# A nanobody against a SmpA/OmlA domain lipoprotein

An arginine on one of the target's strands gave this site its character, placing a long, positively charged side chain between a small hydrophobic patch and a polar loop. The target was a lipoprotein SmpA/OmlA domain-containing protein from Nitrospinaceae, and the binder was a 116-residue nanobody. Every structure and outcome here was computed; none was measured at the bench.

Target sequence: MTIKGFNIAGVLFLFFLSGCGTVGQNFDSSQVNSIQSNVTNQTEILDKFGPPYKEGIENGQVMWTYQFDQWNALGPAKSKDMVILFDEKNVVRAYRYTTSEPE

Starting nanobody: EVKLVESGGGLVQPGGSLRLSCAASGSIDDFLLMGWYRQTPGKQRDLVADINTNGVPRYGDSVKGRFTISRDNTKNTVYLQMNSLKPEDTAVYYCYGMDEFFIEYWGQGTQVTVSS

Structure prediction before any mutation:
């Protein structure tokens, strides 16, 4: 009886722990305000934030996505993401930064 | 919804000047970029100039030094001052905007003709 109950409780405990996790890779969001469209280049973005979570092509232009989502069993989810569009000369064309928390 | 309306095109002699205007509905602060492209028949649209919310411009190589882009956020308007015009500048000029979701908006175009 007790061992079966412990096994059930152990499985539920592991299920709760596996419900706490992350998506993507954390990045230093304190440097977002230093990005200047039409000025900052791709190498500078790499130096500031590291490799992107995802690379893509949007309308023939390189697009980098930075994403970090974190879930806690007892607290609110935390998320931040940044999308950067580069022009054909690898200079930041436009970017958007969104976060669930004030900074 | 965003609408872009160009004005100021026309016929001008070589060496002359024109000023294009583009009025946008809504706040220009919501646009990451606004600017101008041009197209001649049978060719792709080429960047003339754009400008970000902080007033930092970018120019196509063929117009750098002759054209100046500016932005008036209080009137939701961007301007293109075109000086030292050449026959090669003859094209339809399109106002361009990109919002914070990277959605692109185009005006209907205004004809600029540089000819004797």
């Amino acid at each position: 009886m007790t061992i079966k109950g412990f096994n059930i409780a152990g499985v539920l405990f592991l299920f709760f722990l596996s419900g706490c996790g992350t998506v993507g890779q954390n990045f230093d969001s304190s440097q977002v305000n230093s990005i200047q469209s039409n000025v900052t280049n791709q190498t500078e973005i790499l130096d500031k934030f590291g490799p992107p979570y995802k690379e893509g092509i949007e309308n023939g232009q390189v697009m980098w996505t930075y994403q970090f989502d974190q879930w806690n069993a007892l607290g609110p989810a935390k998320s931040k993401d940044m999308v950067i569009l580069f022009d054909e000369k690898n200079v930041v064309r436009a970017y958007r930064y969104t976060t669930s928390e004030p900074e | 919804e965003v609408k872009l309306v160009e004005s100021g095109g026309g016929l001008v002699q070589p060496g002359g000047s024109l000023r294009l205007s583009c009025a946008a509905s809504g706040s220009i602060d919501d646009f990451l970029l606004m600017g101008w492209y041009r197209q001649t028949p049978g060719k792709q649209r080429d960047l003339v100039a754009d400008i970000n919310t902080n007033g930092v411009p970018r120019y196509g190589d063929s117009v750098k030094g002759r054209f100046t882009i500016s932005r008036d956020n209080t009137k939701n308007t961007v301007y293109l001052q075109m000086n030292s015009l050449k026959p090669e500048d003859t094209a339809v000029y399109y106002c361009y905007g990109m919002d914070e979701f990277f959605i692109e908006y185009w005006g209907q175009g205004t004809q600029v003709t540089v000819s004797s």

Residues are numbered sequentially along each chain, not by an antibody scheme, and substitutions always refer to the binder. Each variant was made from the best design so far, called the parent, and compared with it.

At the start, the target's arginine, Arg93, met the binder's Leu33, Asp50 and Arg58. The binder's CDR2 loop lay along target Ser37 and Asn38, while Met98 and Phe102 of CDR3 covered the patch around target Val83, Leu85 and Ala94.

## The CDR2 edge and the neighbouring CDR1 contact

With p.Val56Ile/p.Pro57Lys, the modelled interaction got weaker. In the parent, Val56 had hydrogen-bonded through its backbone to target Asn38, which Pro57 only grazed. The variant could not be placed reliably. Replacing a rigid proline with a flexible lysine may have loosened the loop, though the extra bulk at 56 could also have mattered.

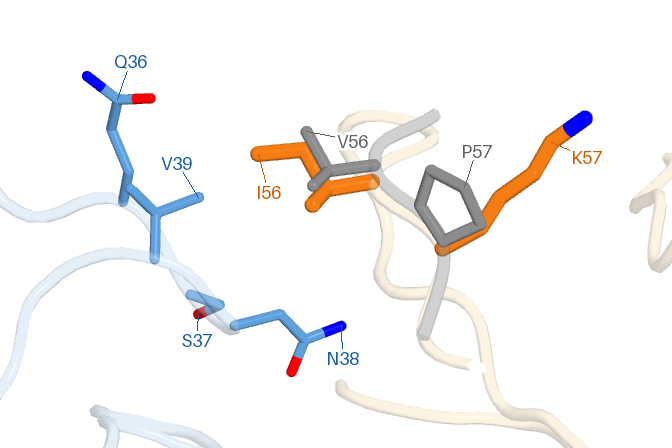
The p.Val56Ile/p.Pro57Lys pair is shown beside target residues Gln36 to Val39, with old side chains in gray, new ones in orange and the target's residues in blue. In every panel, a dashed line is a polar contact in that particular model; the description keeps to bonds found in a majority of the models.

The variant p.Asn52Arg/p.Glu104Gln was far inferior by the score and yielded no dependable complex. Binder Asn52 had made a hydrogen bond to the backbone of target Ser37, while Glu104 hardly reached target Asn59. A long arginine may have fitted poorly so close to the target's main chain, and both substitutions made the binder more positive near a site that already held arginines.

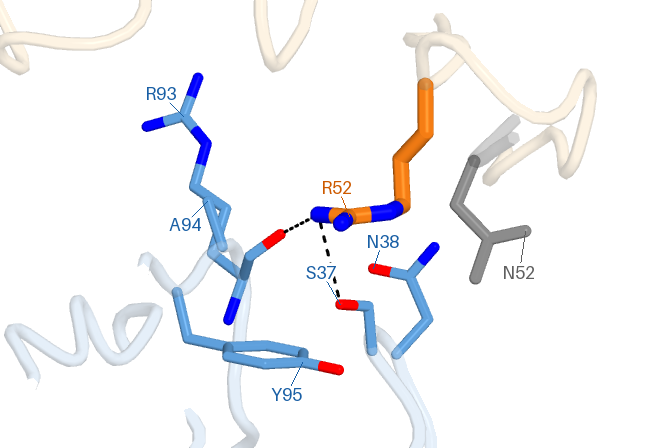
The p.Asn52Arg substitution is shown with target Ser37, Asn38, Arg93, Ala94 and Tyr95.

Introducing p.Leu32Gln/p.Val56Asn made the modelled interaction stronger. Gln32 rested on target Ala94, as leucine had, and added a hydrogen bond to the backbone of target Tyr95. Asn56 kept the backbone bond to target Asn38 and also reached Val39, although binder Arg58 stopped packing against target Arg93. Glutamine can pack with its stem while bonding with its tip, which plausibly suited an exposed strand, but either substitution could have supplied the gain. This variant became the parent.

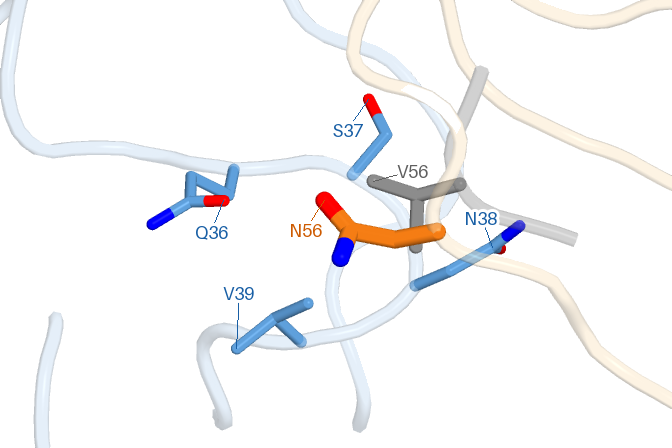
The p.Val56Asn substitution is shown against target Gln36, Ser37, Asn38 and Val39.

After p.Gln32Gly/p.Asp50Ile, the modelled interaction was much weaker, and its geometry was uncertain. Glycine had no side chain to reproduce the contacts of Gln32 with target Ala94 and Tyr95. Isoleucine could not make the hydrogen bond from Asp50 to target Asn38. Removing two polar anchors at once was a likely cause.

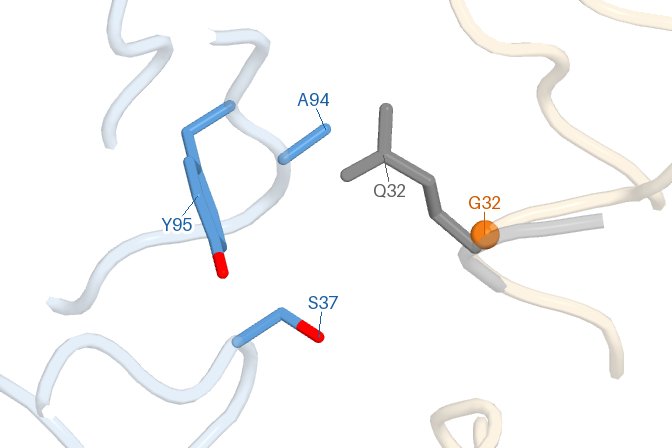
The p.Gln32Gly substitution is shown near target Ser37, Ala94 and Tyr95.

## The target strand from Arg93 to Arg96

By the score, p.Asp50Tyr/p.Tyr96Met was about level with the parent, which was retained. Tyr50 gave up the hydrogen bond to target Asn38 and lay against Arg93, while binder Met96 lost the bond that tyrosine had made to that arginine. Binder Asn52 switched its bonding from target Ser37 to Asn38 and the Arg93 backbone, and Asn56 took over the Ser37 backbone. These new bonds may have offset the losses.

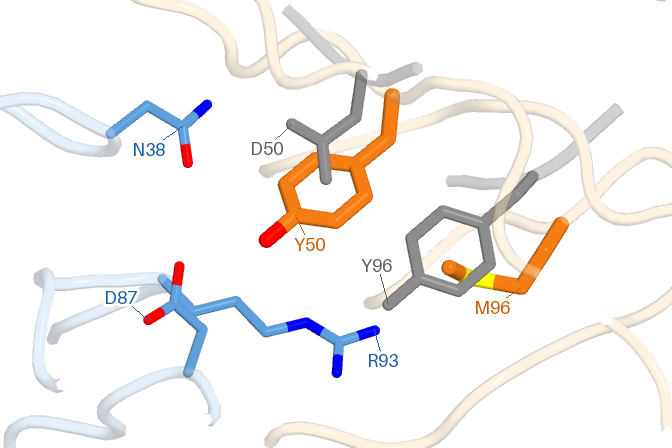
The p.Asp50Tyr/p.Tyr96Met pair is shown with target Asn38, Asp87 and Arg93.

The combination p.Gln32Met/p.Glu104His proved far inferior by the score, with no trustworthy placement on the target. Methionine resembles glutamine in length but lacks the amide that bonded to the backbone of target Tyr95. In this parent, Glu104 formed a salt bridge with target Arg93, which a mostly neutral histidine would be unlikely to replace. Either loss could have been responsible.

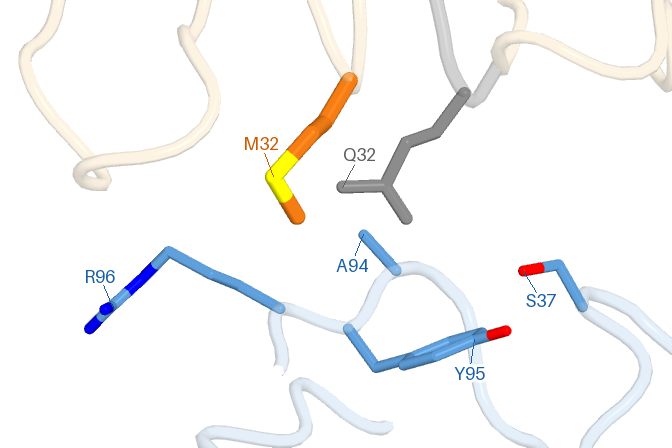
The p.Gln32Met substitution is shown near target Ser37, Ala94, Tyr95 and Arg96.

With p.Pro57Ser/p.Phe102Gly, the modelled interaction got much weaker. Binder Pro57 had only brushed target Asn38, whereas Phe102 had spread across target Val83, Leu85, Ala94, Tyr95 and Arg96. No convincing complex emerged. Removing the ring probably left the hydrophobic patch uncovered, though added flexibility in both binder loops may have contributed.

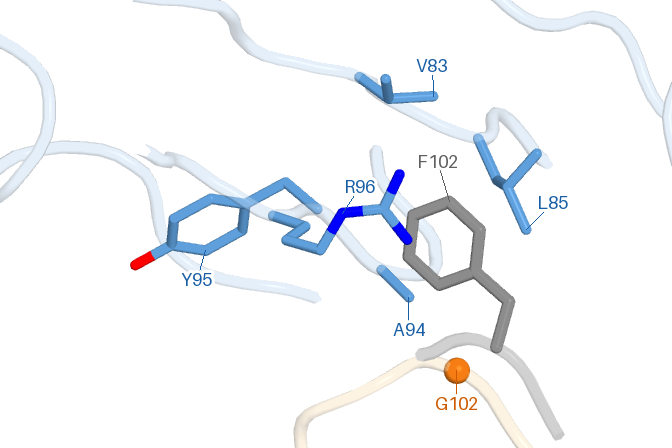
The p.Phe102Gly substitution is shown with target Val83, Leu85, Ala94, Tyr95 and Arg96, the variant being laid onto the earlier design's pose.

The variant p.Phe31Leu/p.Glu100Asn was superior by the score and was carried forward. Binder position 31 had no persistent target contact with either side chain, and position 100 only skimmed target Arg96 before and after. The contacts therefore did not explain the gain, which might have come from the shape of the loops themselves.

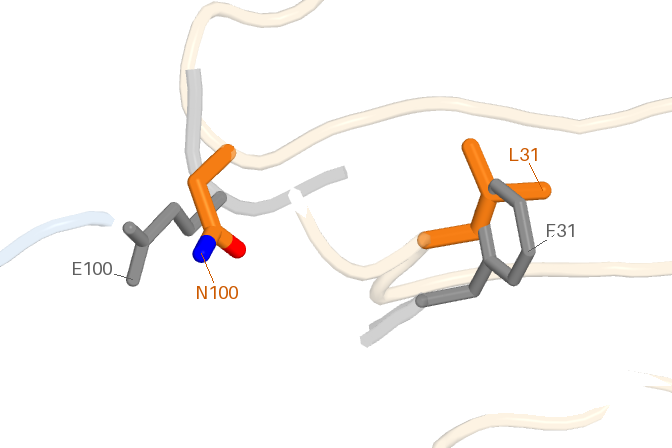
The p.Phe31Leu/p.Glu100Asn pair is shown with no target residue close enough to be drawn.

When p.Asp50Tyr/p.Phe101Tyr was introduced, the modelled interaction got weaker. Tyr50 traded the hydrogen bond to target Asn38 for packing on Asn38 and Arg93, and Tyr101 settled against target Arg96, which phenylalanine had scarcely met. Nearby, binder Asn56 lost a bond to target Gln36, and binder Arg58 left Asn38 and approached the like charge of target Lys89. Tyr50 had been tolerated earlier alongside Met96, so its effect may have depended on its neighbours, or Tyr101 may have carried the cost.

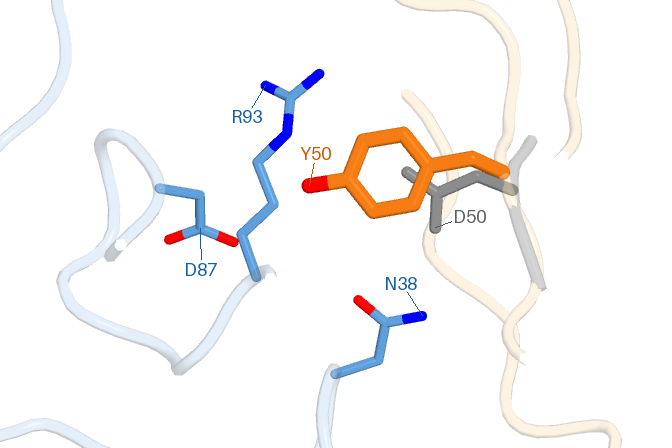
The p.Asp50Tyr substitution is shown with target Asn38, Asp87 and Arg93.

## The polar loops and the Arg96 flank

With p.Asn52Thr/p.Phe101Trp, the modelled interaction got stronger, and the variant became the parent. Thr52 gave up the hydrogen bond to the backbone of target Ser37 but fitted against both Ser37 and Asn38. Binder Asn56 picked up that backbone bond and released target Gln36. Trp101 turned a glancing contact with target Arg96 into packing. A broad indole ring suits arginine's flat, charged end, but its share of the gain could not be separated from that of Thr52.

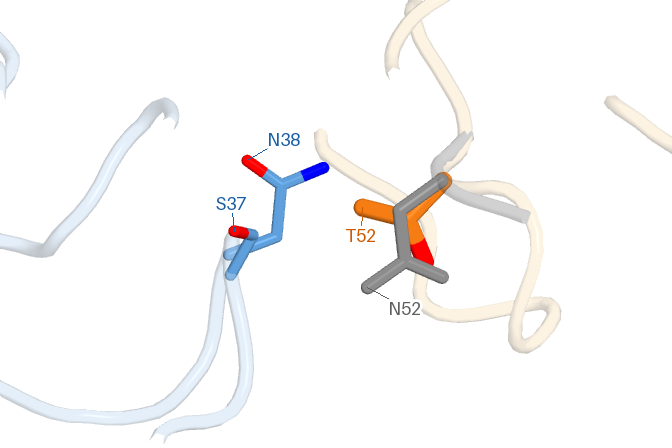
The p.Asn52Thr substitution is shown beside target Ser37 and Asn38.

The pair p.Asp50Gly/p.Arg58Lys left the design far inferior by the score and without a reliable binding geometry. Glycine removed the side chain that bonded to target Asn38. Binder Arg58 had lain on Asn38 and formed salt bridges with target Asp87 and Glu88, despite the nearby positive charge of Arg93. Lysine kept the charge but lacked arginine's forked end, and so may have been less able to engage both acids.

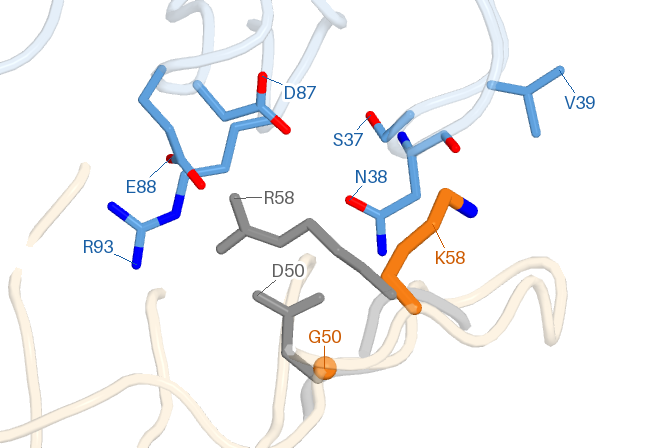
The p.Asp50Gly/p.Arg58Lys pair is shown with target Ser37, Asn38, Val39, Asp87, Glu88 and Arg93, the variant being laid onto the earlier design's pose.

## The face of Arg93 and the contacts around it

The modelled interaction got weaker with p.Leu33Ala/p.Asn100Glu. Binder Leu33 had pressed against target Arg93, but alanine made no lasting contact, and binder Met98 now packed there. Position 100 bonded to target Arg96 through its backbone with either side chain. The lost leucine contact offered the more visible explanation, although the return to Glu100 also undid part of an earlier favourable pair.

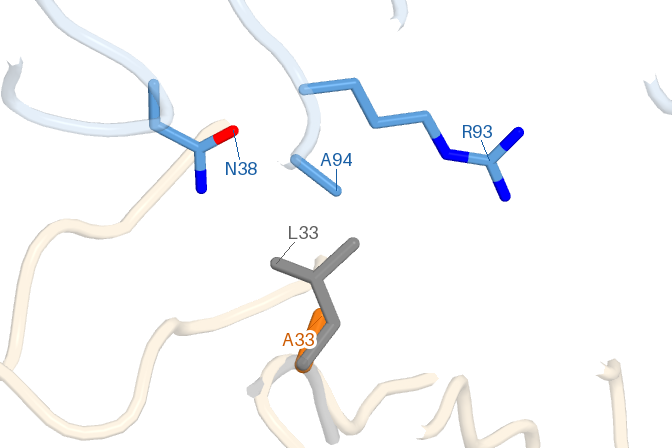
The p.Leu33Ala substitution is shown with target Asn38, Arg93 and Ala94.

The variant p.Leu33Pro/p.Asn56Ser was far inferior by the score. Pro33 made only faint contact with target Arg93 and Ala94, and its neighbour Gln32 lost its hold on both Ala94 and the Tyr95 backbone, suggesting that proline had distorted CDR1. Ser56 kept the backbone bond to target Asn38 but lost asparagine's contacts with Ser37 and Val39.

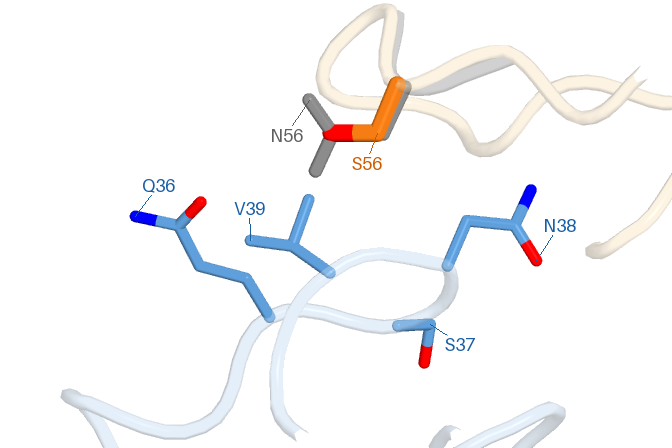
The p.Asn56Ser substitution is shown against target Gln36, Ser37, Asn38 and Val39.

With p.Leu33Tyr/p.Asn56Thr, the modelled interaction became much weaker. Tyr33 both packed against target Arg93 and hydrogen-bonded to it, while Thr56, like serine, kept only the backbone bond to Asn38. Three other contacts disappeared: binder Thr52 with target Asn38, binder Arg58 with target Glu88, and binder Trp101 with target Arg96. The larger ring may have gained its bond at the price of displacing the surrounding interface.

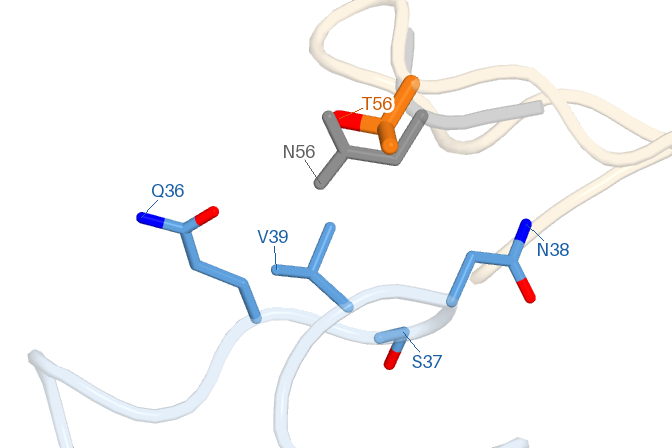
The p.Asn56Thr substitution is shown against target Gln36, Ser37, Asn38 and Val39.

By the score, p.Leu33Trp/p.Trp101Leu was also far inferior. Trp33 lay on target Arg93 and bonded to its backbone, but Leu101 hardly reached target Arg96. The salt bridge from binder Arg58 to target Glu88 was lost again, as was the packing of binder Glu104 on target Asn59. Crowding at 33 and a gap at 101 were both plausible causes.

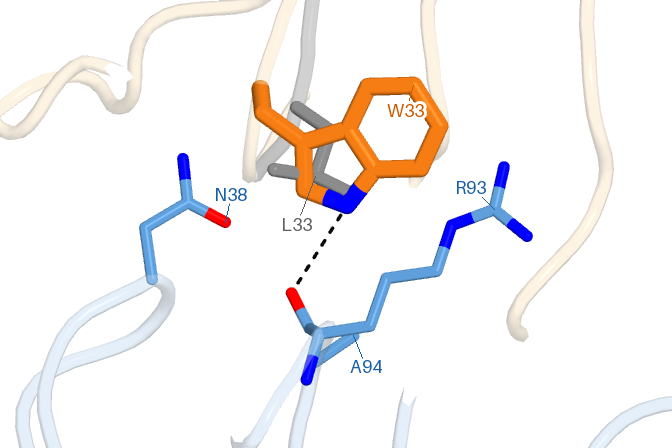
The p.Leu33Trp substitution is shown with target Asn38, Arg93 and Ala94.

Combining p.Gln32Met/p.Phe102Met made the modelled interaction much weaker and left the complex ill defined. Met32 again lacked the amide that bonded to the target's Tyr95 backbone. In this parent, Phe102 covered target Glu58, Val83, Leu85, Ala94 and Tyr95, and its backbone bonded to Asn59. A flexible methionine, though hydrophobic, may have been a poor substitute for a flat ring.

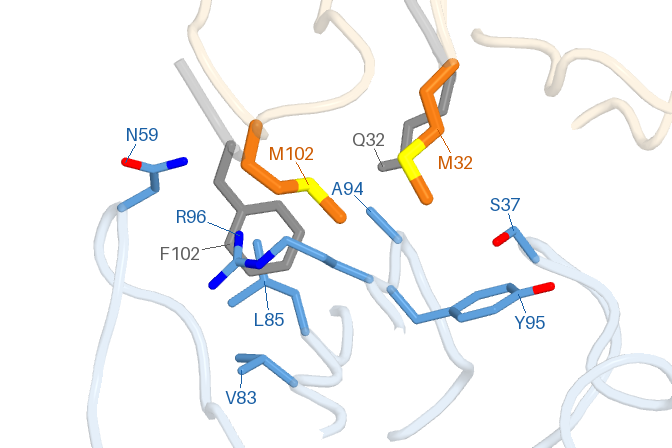
The p.Gln32Met/p.Phe102Met pair is shown with target Ser37, Asn59, Val83, Leu85, Ala94, Tyr95 and Arg96, the variant being laid onto the earlier design's pose.

The variant p.Leu33Phe/p.Pro57Tyr was inferior by the score. Phe33 packed on target Arg93 as leucine had, and Tyr57 stayed as marginal to target Asn38 as proline. Binder Thr52, however, lost its contact with Asn38. This small change only partly explained the result, which could have reflected extra bulk at 33 or a less rigid CDR2.

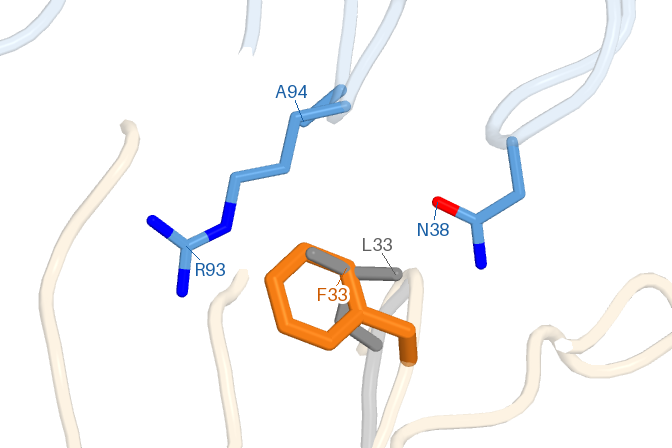
The p.Leu33Phe substitution is shown with target Asn38, Arg93 and Ala94.

## The target loop from Gln36 to Val39

With p.Thr52Glu/p.Arg58Ser, the modelled interaction got much weaker. Glu52 stayed against target Ser37 and bonded to its backbone but no longer packed on Asn38. Ser58 merely skirted the loop and lost the salt bridges to target Asp87 and Glu88. Binder Asn56 also lost its contacts with target Ser37, Asn38 and Val39, suggesting that CDR2 had shifted as a whole.

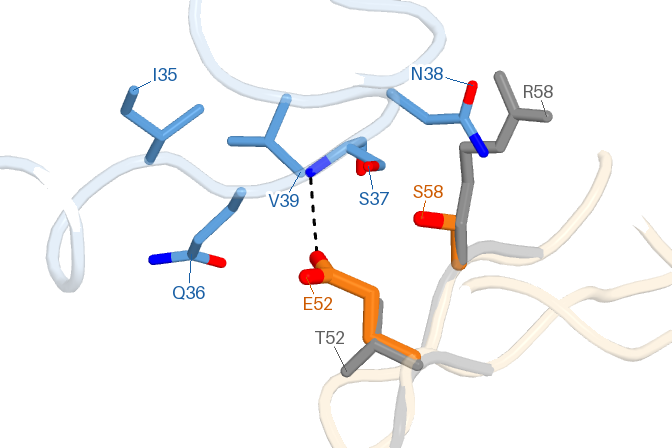
The p.Thr52Glu/p.Arg58Ser pair is shown with target residues Ile35 to Val39, the old binder being laid onto the new pose.

After p.Thr52Ser/p.Asn56Tyr, the modelled interaction was essentially unchanged, and the parent was kept. Ser52, lacking threonine's methyl group, made only light contact with target Ser37 and Asn38. Tyr56 lost the bond to the Ser37 backbone but kept the one to Asn38 and lay across target Gln36 and Val39. Its wider packing may have compensated for the lost contacts.

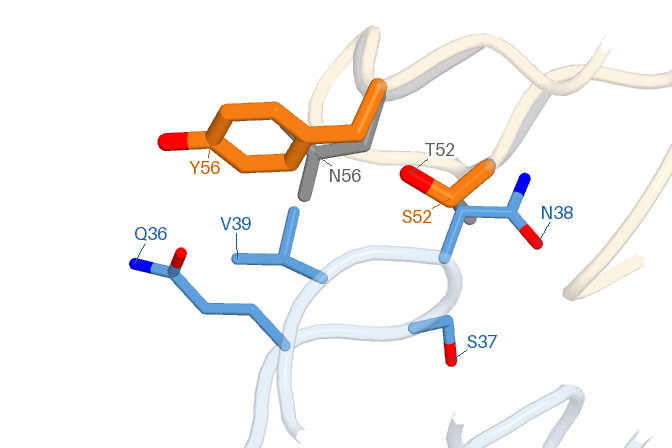
The p.Thr52Ser/p.Asn56Tyr pair is shown against target Gln36, Ser37, Asn38 and Val39.

## The whole interface

The best design carried p.Phe31Leu/p.Leu32Gln/p.Asn52Thr/p.Val56Asn/p.Glu100Asn/p.Phe101Trp. Its modelled interaction was far stronger than that of the starting nanobody, and its interface was predicted with confidence.

Final nanobody: EVKLVESGGGLVQPGGSLRLSCAASGSIDDLQLMGWYRQTPGKQRDLVADITTNGNPRYGDSVKGRFTISRDNTKNTVYLQMNSLKPEDTAVYYCYGMDNWFIEYWGQGTQVTVSS

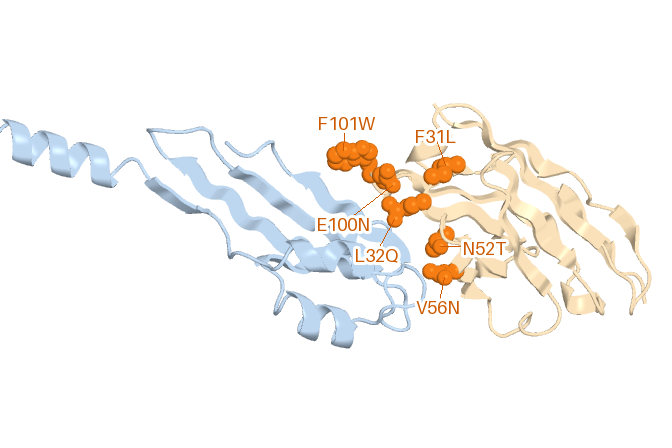
The whole final complex is shown with the target in pale blue, the binder in pale orange and the side chains that differ from the start as orange spheres.

Because substitutions came in pairs, the preference at any single position remained an inference. Along the target's strands, the predictions favoured phenylalanine at binder position 102, with Met98 beside it, over the Val83, Leu85 and Ala94 patch. They also favoured glutamine at 32 to bond with the target's Tyr95 backbone, and tryptophan at 101 against target Arg96. Target Arg93 was best met by a medium-sized leucine at 33, with hydrogen bonds from binder Tyr37 and Tyr96.

Along the target's Gln36 to Val39 loop, the predictions favoured aspartate at binder position 50, a compact, uncharged residue such as threonine at 52, and a side chain at 56 able to reach Val39, either asparagine or possibly tyrosine. Binder Arg58 paired with target Asp87 and Glu88, and binder Asp61 with target Lys89. Leu31 and Asn100 belonged to the favoured design, though no side-chain contact explained why.

The predictions argued against removing the ring at binder position 102, the amide at 32, the arginine at 58 or the proline at 57. They also disfavoured long, charged residues at 52 and alanine, proline or aromatic rings at 33. An extra hydrogen bond was not favoured when the surrounding contacts were lost along with it.